# Nanobody Edits Against a Mos1 Transposase HTH Domain-Containing Protein

The target was the Mos1 transposase HTH domain-containing protein from the beetle *Aromia moschata*; the sequence used may be one domain of it. The binder was a 115-residue nanobody. Every structure and every outcome below was computed by a prediction model, and none was measured at the bench.

Target sequence: MLSVQMKQRVNLKFLVKLGKNFSEVYAMLKEVYGNECLSRTQVFELFKRFKQGCETTEDDLRPGKHGKNW

Starting design: QVQLVESGGALVQPGGSLRLSCAASGFTSPIILIRWYRQAPGKEREWVAGMLAILGATSYEDSVKGRFTISRDDARNTVYLQMNSLKPEDTAVYYCNVLSDRDYWGQGTQVTVSS

Backbone model:
Amino acid sequence: MLSVQMKQRVNLKFLVKLGKNFSEVYAMLKEVYGNECLSRTQVFELFKRFKQGCETTEDDLRPGKHGKNW
Amino acid sequence: QVQLVESGGALVQPGGSLRLSCAASGFTSPIILIRWYRQAPGKEREWVAGMLAILGATSYEDSVKGRFTISRDDARNTVYLQMNSLKPEDTAVYYCNVLSDRDYWGQGTQVTVSS
Repeated sequence: MLSVQMKQRVNLKFLVKLGKNFSEVYAMLKEVYGNECLSRTQVFELFKRFKQGCETTEDDLRPGKHGKNW
Repeated sequence: QVQLVESGGALVQPGGSLRLSCAASGFTSPIILIRWYRQAPGKEREWVAGMLAILGATSYEDSVKGRFTISRDDARNTVYLQMNSLKPEDTAVYYCNVLSDRDYWGQGTQVTVSS
């Protein structure tokens, strides 16, 4: 059973894979989750992680290389 | 080509119920958000309900919470708005909206709640 927070993370990952920017992702989640939406900061941190993961899913991950692809 | 066709609007007495349908076809991009809006005479169009396509989270405008339910039937590519305990202030043209690669709108269906 997925928590409300886990469901938001699934949707966030999906939106990042579709190429949505942070402002679009946050607005879409906030529209539906309202007061239960992850904080803007939490969404931003997850957005960065999923965007970096999408950009590096084609490469092996290593310390340093991961940080340089921001 | 994308089409959204609403149906189910009718004249109904206060306290009555209606189910609106929105038949969707022609989408080639992933669907992100499914929404219902309404526009009463002389007023701006307002958001009523929304649903995320993935995992189905829903939300509602405060005045319809507990009375309206958004749902969908993926086998029929149809979105519904179940409206219970209807009030005269619910009188409006109701629009289906789907966000995919862009926003798509139906033509609207008239709901009238009157004695």

In its predicted pose, the starting design lay mainly against target helices, using its first two CDR loops. In CDR1, Pro30 and Ile32 packed against target Leu18, with Phe14 and Leu15 alongside, while Leu33 met Met28 and Arg35 formed a salt bridge with Glu31. In CDR2, Leu52, Ile54, Leu55, Ala57 and Ser59 covered a surface running from Leu2 and Lys7 through Asn11 to Val32 and Tyr33. CDR3 made only slight contact. Each step below was built on the working design, meaning the best design so far.

## Step 1: Ile54Pro and Ala57Gly

Both edits fell in CDR2. Ile54 packed on target Asn11 and Phe14 and made a backbone hydrogen bond to Asn11; Ala57 packed on Tyr33. Ile54Pro with Ala57Gly was predicted to be a large loss for binding, so the working design stayed as it was. The model gave no dependable placement for either new residue. Proline's restricted backbone may have disturbed the bond to Asn11, though the two edits cannot be separated.

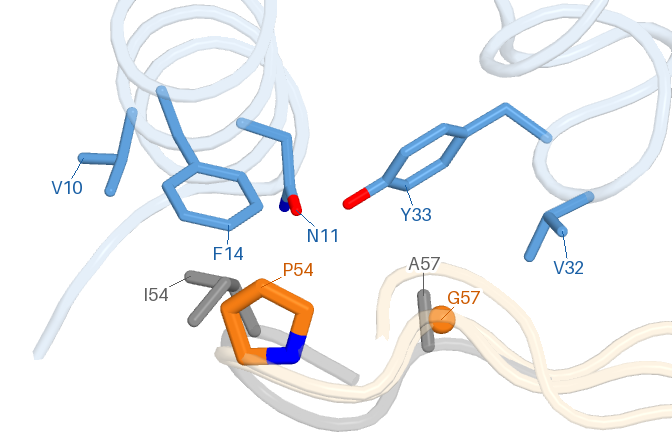
Close-up of Ile54Pro and Ala57Gly laid onto the earlier design's pose, with old side chains gray, new ones orange and target residues Val10, Asn11, Phe14, Val32 and Tyr33 blue. The close-ups each come from a single predicted structure, whose polar contacts are dashed; the text follows the consensus of the predictions, so the two can differ.

## Step 2: Ile32Leu and Ser100Asp

Ile32, in CDR1, packed on target Leu15 and Leu18. Ser100, in CDR3, sat at the edge of Lys20. Together the edits were expected to lower affinity for the target by a wide margin, and neither was kept. No trustworthy contacts emerged for Leu32 or Asp100. Leucine is as greasy as isoleucine and aspartate's charge is opposite to lysine's, so simple chemistry does not explain the result.

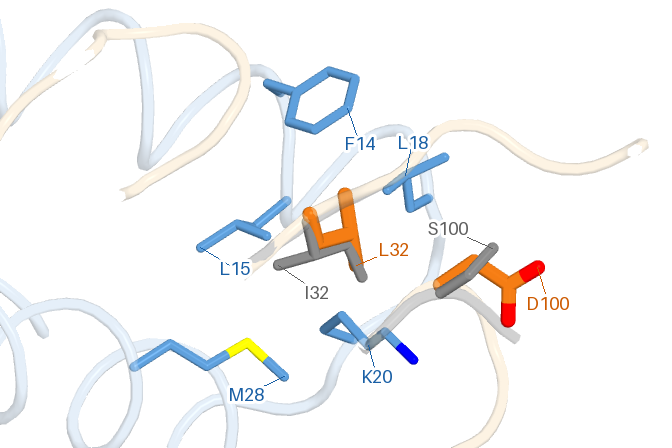
Close-up of Ile32Leu and Ser100Asp laid onto the earlier design's pose, with target residues Phe14, Leu15, Leu18, Lys20 and Met28.

## Step 3: Leu52Trp and Ala57Phe

These CDR2 edits put large aromatic rings in place of smaller side chains. Leu52 packed on target Val32 and Tyr33, and Ala57 also packed on Tyr33. With both edits in place, the binder was predicted to bind the target much worse, and the working design was retained. The new residues could not be placed reliably. Their added bulk may have been too much for this surface, but which ring mattered more is unknown.

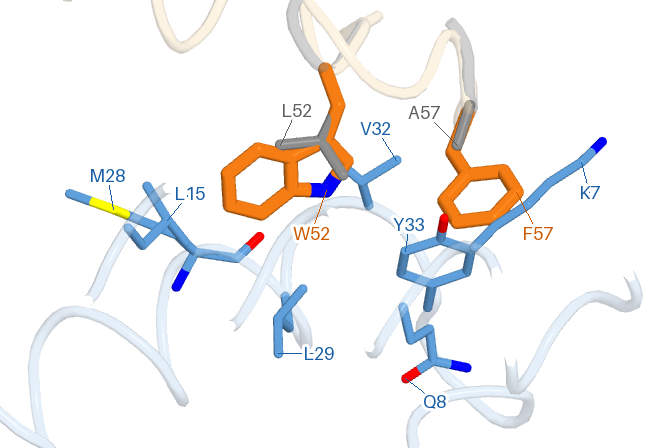
Close-up of Leu52Trp and Ala57Phe laid onto the earlier design's pose, with target residues Lys7, Gln8, Leu15, Met28, Leu29, Val32 and Tyr33.

## Step 4: Arg35Asn and Ser59His

Arg35, in CDR1, packed on target Glu31 and held it in a salt bridge. Ser59, in CDR2, packed on Val32, and its side chain hydrogen-bonded to the backbone of Glu31. By prediction, Arg35Asn with Ser59His probably impaired binding severely; both were dropped. The pose was too uncertain to show replacement contacts. Asparagine is uncharged and cannot form the salt bridge, a likely contributor to the loss.

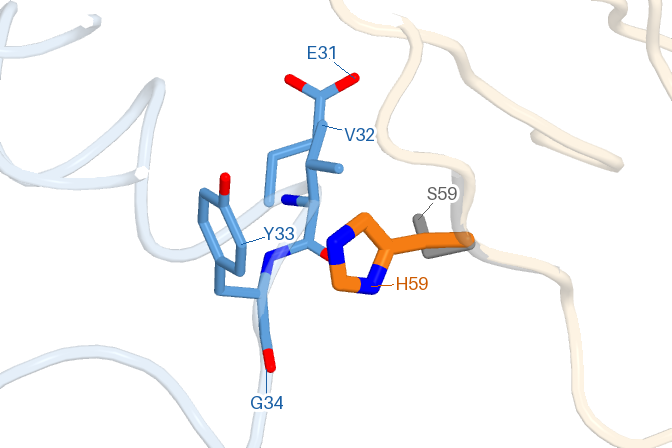
Close-up of Ser59His laid onto the earlier design's pose, with target residues Glu31, Val32, Tyr33 and Gly34.

## Step 5: Leu52Lys and Ser59Gly

Leu52 still packed on target Val32 and Tyr33, and Ser59 still joined Val32 and the Glu31 backbone. Judged against the working design, this variant's predicted hold on the target was far looser, and the edits were not carried forward. Neither new residue had a reliable position. Lysine put a charge where a greasy side chain had been, while glycine removed the side chain that bonded to Glu31; either change could have contributed.

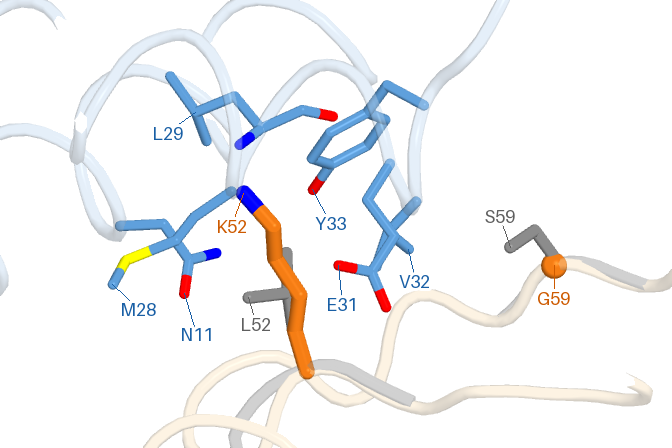
Close-up of Leu52Lys and Ser59Gly laid onto the earlier design's pose, with target residues Asn11, Met28, Leu29, Glu31, Val32 and Tyr33.

## Step 6: Arg35His and Ile54Asn

Here the edits reached the Arg35 salt bridge with target Glu31 and the Ile54 packing on Asn11 and Phe14. The pair was predicted to destabilize the complex with the target strongly, leaving the working design unchanged. No firm contacts could be assigned to His35 or Asn54. Polar asparagine is a poorer partner than isoleucine for the Phe14 ring, which may be part of the reason.

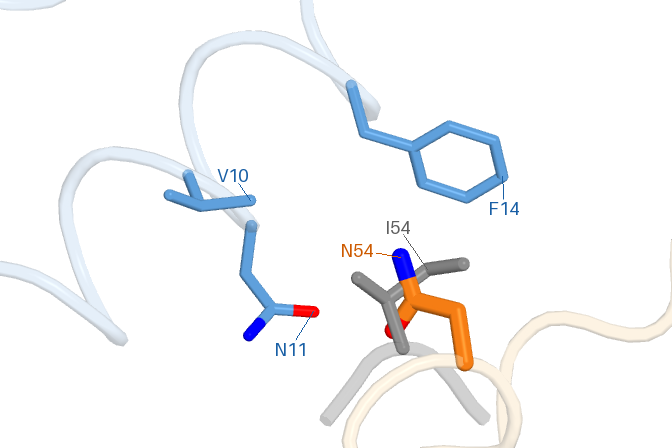
Close-up of Ile54Asn laid onto the earlier design's pose, with target residues Val10, Asn11 and Phe14.

## Step 7: Ala57Leu and Leu99Thr

Ala57 packed on target Tyr33, whereas Leu99, in CDR3, only grazed Met28. Ala57Leu with Leu99Thr was predicted to be a large loss for binding, and the working design stood. The variant's interface was not resolved with confidence. Leucine's extra size beside Tyr33 may have been unwelcome, but the accompanying threonine leaves that unproven.

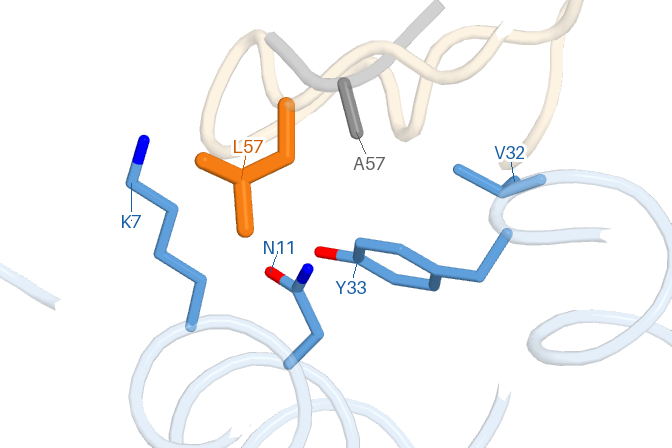
Close-up of Ala57Leu, with target residues Lys7, Asn11, Val32 and Tyr33.

## Step 8: Pro30Val and Leu52Ser

Pro30, in CDR1, packed on target Phe14 and Leu18; Leu52 covered Val32 and Tyr33. The two edits were expected to lower affinity for the target markedly, and both were set aside. The prediction offered no settled contacts for Val30 or Ser52. Serine is smaller and more polar than leucine, so lost greasy packing is a plausible factor.

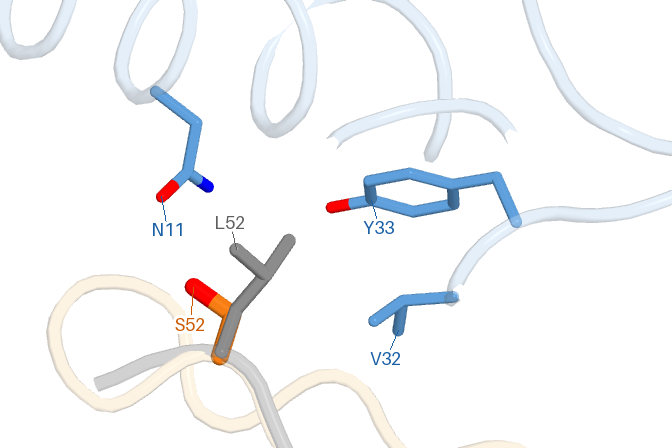
Close-up of Leu52Ser laid onto the earlier design's pose, with target residues Asn11, Val32 and Tyr33.

## Step 9: Leu55Ala and Leu99Ile

Leu55, in CDR2, packed on target Leu2, Lys7 and Val10, while Leu99 lightly touched Met28. With both edits in place, the binder was predicted to bind the target worse, and the working design was kept. This time the contacts could be read. Ala55 made only slight contact with Lys7 and Asn11, although Ile99 packed on Met28. Trp47 gained packing on Glu31 and Ser100 a backbone hydrogen bond to Lys20, but Leu52 lost Tyr33 and Ile54 lost its packing on Asn11. The shortened side chain at 55 probably cost more than these gains returned.

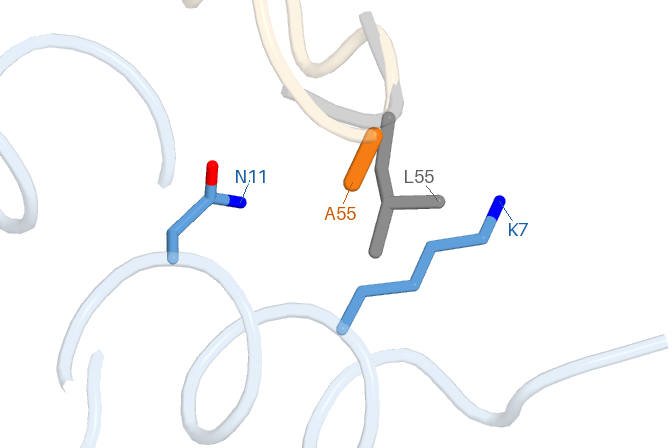
Close-up of Leu55Ala, with the old binder laid onto the new pose and target residues Lys7 and Asn11.

## Step 10: Leu52Glu and Ser59Arg

Leu52 packed on target Val32 and Tyr33; Ser59 packed on Val32 and bonded to the Glu31 backbone. By prediction, the paired edits probably impaired binding severely, so neither entered the working design. Glu52 and Arg59 had no dependable pose. A charged glutamate in place of leucine suits greasy Val32 poorly, which may have contributed.

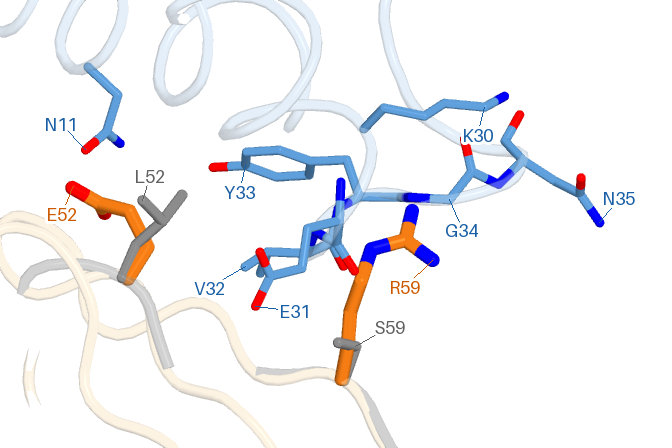
Close-up of Ser59Arg and Leu52Glu laid onto the earlier design's pose, with target residues Asn11, Lys30, Glu31, Val32, Tyr33, Gly34 and Asn35.

## Step 11: Pro30Arg and Ile54Pro

Both original residues packed on target Phe14; Pro30 also met Leu18, and Ile54 bonded through its backbone to Asn11. Judged against the working design, the variant's predicted hold on the target was far looser, and the edits were rejected. No new contacts could be trusted. Arginine brought charge to a greasy patch, a possible cause alongside the proline at 54.

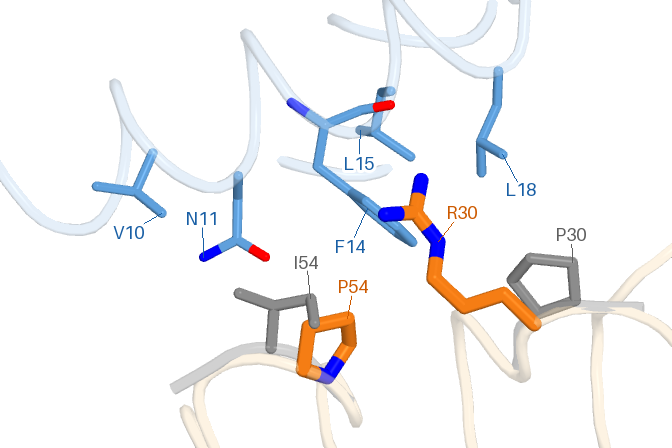
Close-up of Pro30Arg and Ile54Pro laid onto the earlier design's pose, with target residues Val10, Asn11, Phe14, Leu15 and Leu18.

## Step 12: Thr58Val and Leu99Tyr

Thr58, in CDR2, made slight contact with target Val32, and Leu99 did the same with Met28. This pair was predicted to stabilize the complex with the target, and both edits were carried forward. Val58 still made only slight contact with Val32. Tyr99, by contrast, packed on Lys20 and Met28 and hydrogen-bonded to Lys20. Tyrosine's larger, partly polar side chain is the likelier source of the gain, though valine was not tested alone.

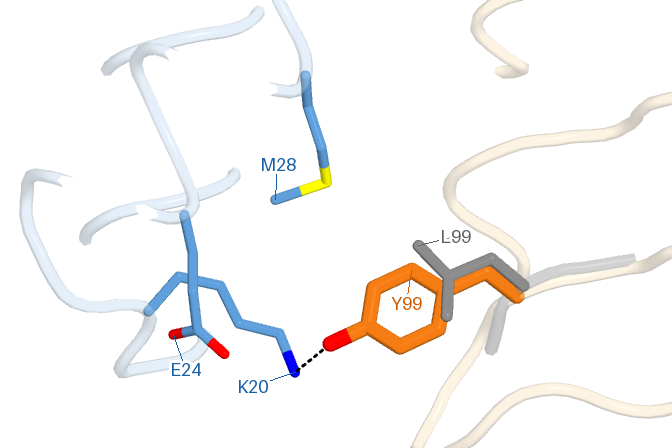
Close-up of Leu99Tyr, with target residues Lys20, Glu24 and Met28.

## Step 13: Ala53Val and Ile54Leu

Ala53, in CDR2, had no steady target contact, while Ile54 packed on target Asn11 and Phe14 and held its backbone bond to Asn11. Ala53Val with Ile54Leu was predicted to be a gain for binding, and both joined Val58 and Tyr99 in the working design. Val53 now packed on Trp70, and Leu54 preserved all the listed contacts of Ile54. The added greasy contact with Trp70 may explain the gain, but the edits were not separated.

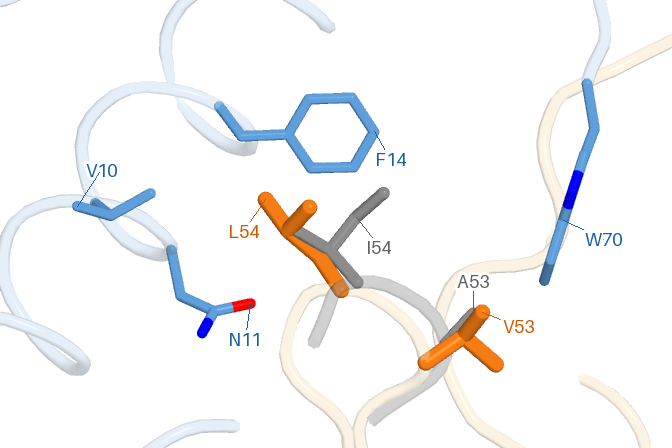
Close-up of Ile54Leu and Ala53Val, with the old binder laid onto the new pose and target residues Val10, Asn11, Phe14 and Trp70.

## Step 14: Arg35Asn and Ala57Pro

Arg35 still formed its salt bridge with target Glu31, and Ala57 still packed on Tyr33. The edits were expected to lower affinity for the target substantially, and the working design did not change. Neither replacement could be placed with assurance. Loss of arginine's charge opposite Glu31 again offers a plausible partial reason.

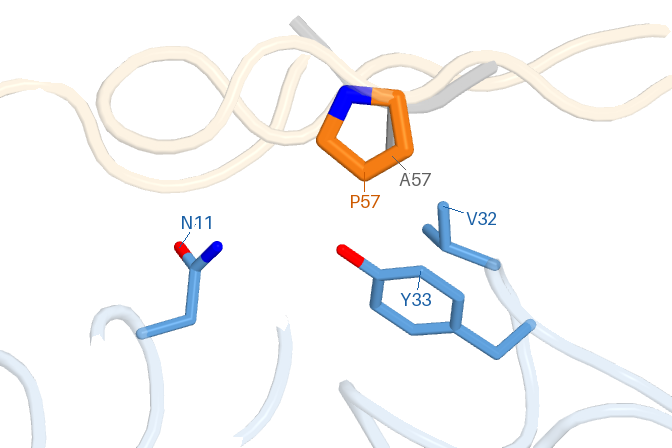
Close-up of Ala57Pro laid onto the earlier design's pose, with target residues Asn11, Val32 and Tyr33.

## Step 15: Ile31Val and Arg35His

Ile31, in CDR1, had marginal contact with target Trp70; Arg35 paired with Glu31. With these edits in place, the binder was predicted to bind the target much worse, and both were discarded. The new interface remained unclear. Histidine is less reliably charged than arginine, so a weakened salt bridge is a reasonable suspicion.

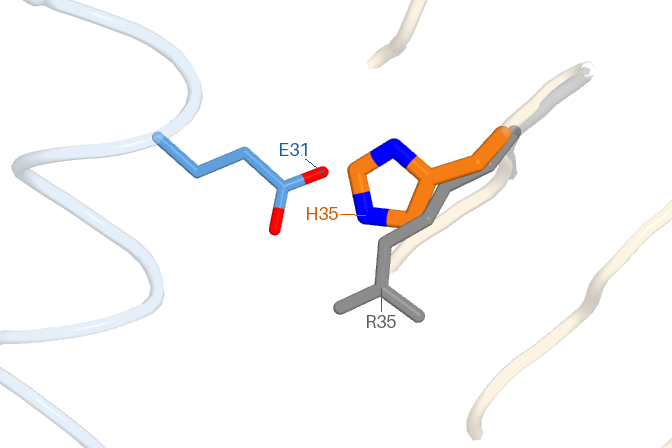
Close-up of Arg35His laid onto the earlier design's pose, with target residue Glu31.

## Step 16: Leu54Tyr and Asp101Trp

Leu54 packed on target Asn11 and Phe14 and kept the backbone bond to Asn11. Asp101, in CDR3, sat loosely near Lys20. By prediction, this pair probably impaired binding severely, and the working design was left alone. No confident contacts were available for either aromatic residue. Tyrosine's greater bulk may not have fitted where leucine did, but tryptophan at 101 could also have been responsible.

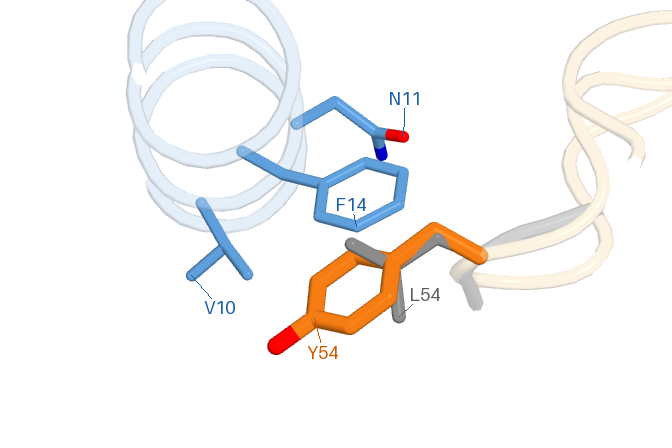
Close-up of Leu54Tyr laid onto the earlier design's pose, with target residues Val10, Asn11 and Phe14.

## Step 17: Leu54Lys and Ala57Gly

Leu54 packed on target Asn11 and Phe14, with its backbone bonded to Asn11; Ala57 packed on Tyr33. Judged against the working design, the variant's predicted hold on the target was looser, and neither edit was adopted. Lys54 packed on Val10 and Phe14 and retained the backbone bond, but lost its packing on Asn11. Gly57 made only faint contact with Val32 and Tyr33. Glycine's missing side chain may account for that thinner contact; the share of the loss due to each edit is unknown.

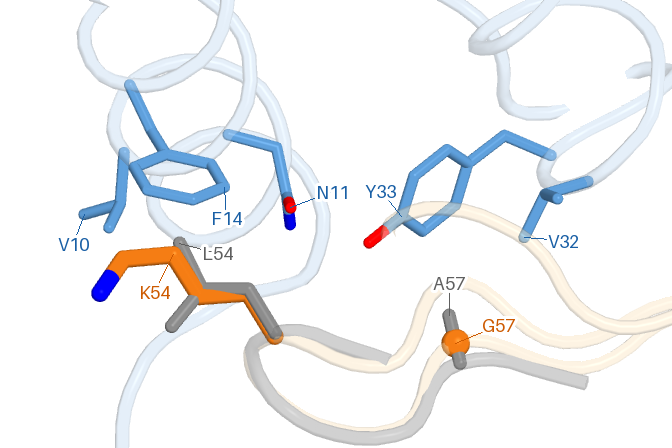
Close-up of Leu54Lys and Ala57Gly, with target residues Val10, Asn11, Phe14, Val32 and Tyr33.

## The Final Design

The best design overall was the one reached at step 13, carrying Ala53Val, Ile54Leu, Thr58Val and Leu99Tyr. It was predicted to bind far better than the start.

Final design: QVQLVESGGALVQPGGSLRLSCAASGFTSPIILIRWYRQAPGKEREWVAGMLVLLGAVSYEDSVKGRFTISRDDARNTVYLQMNSLKPEDTAVYYCNVYSDRDYWGQGTQVTVSS

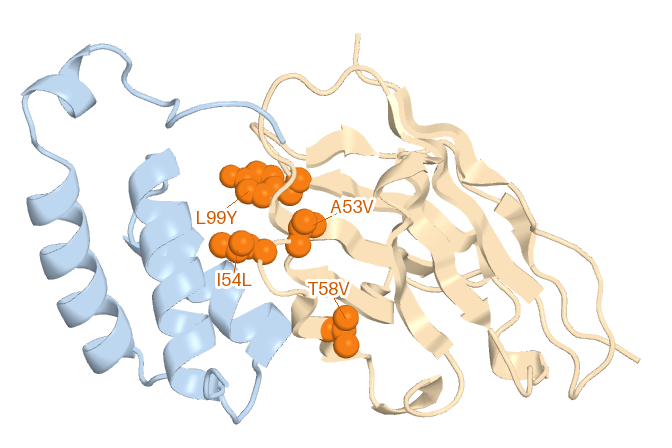
The whole final complex, with the target pale blue, the binder pale orange and the side chains that differ from the start shown as orange spheres.

## What This Target Wants From a Binder

The predictions favored a largely greasy CDR2 surface flanked by a few polar contacts. At 54, leucine or isoleucine suited target Asn11 and Phe14; variants with proline, asparagine, tyrosine or lysine all fared worse. Leu52 and Leu55 are best kept, since every variant replacing either one lost ground. Ala57 also appears best left small but not reduced to glycine, and valine at 53 is favored for its reach to Trp70.

Around that surface, Arg35 should stay to pair with Glu31, as asparagine and histidine both accompanied large losses. Ser59 is worth keeping beside Val32, and tyrosine at 99 is favored for contact with Lys20 and Met28. In CDR1, Pro30 and Ile32 are the safer choices, though the evidence there is thinner. The main things to avoid are charge at 52, lost side-chain bulk at 55 and removal of the arginine at 35. Because all edits came in pairs, these remain leanings, not isolated effects.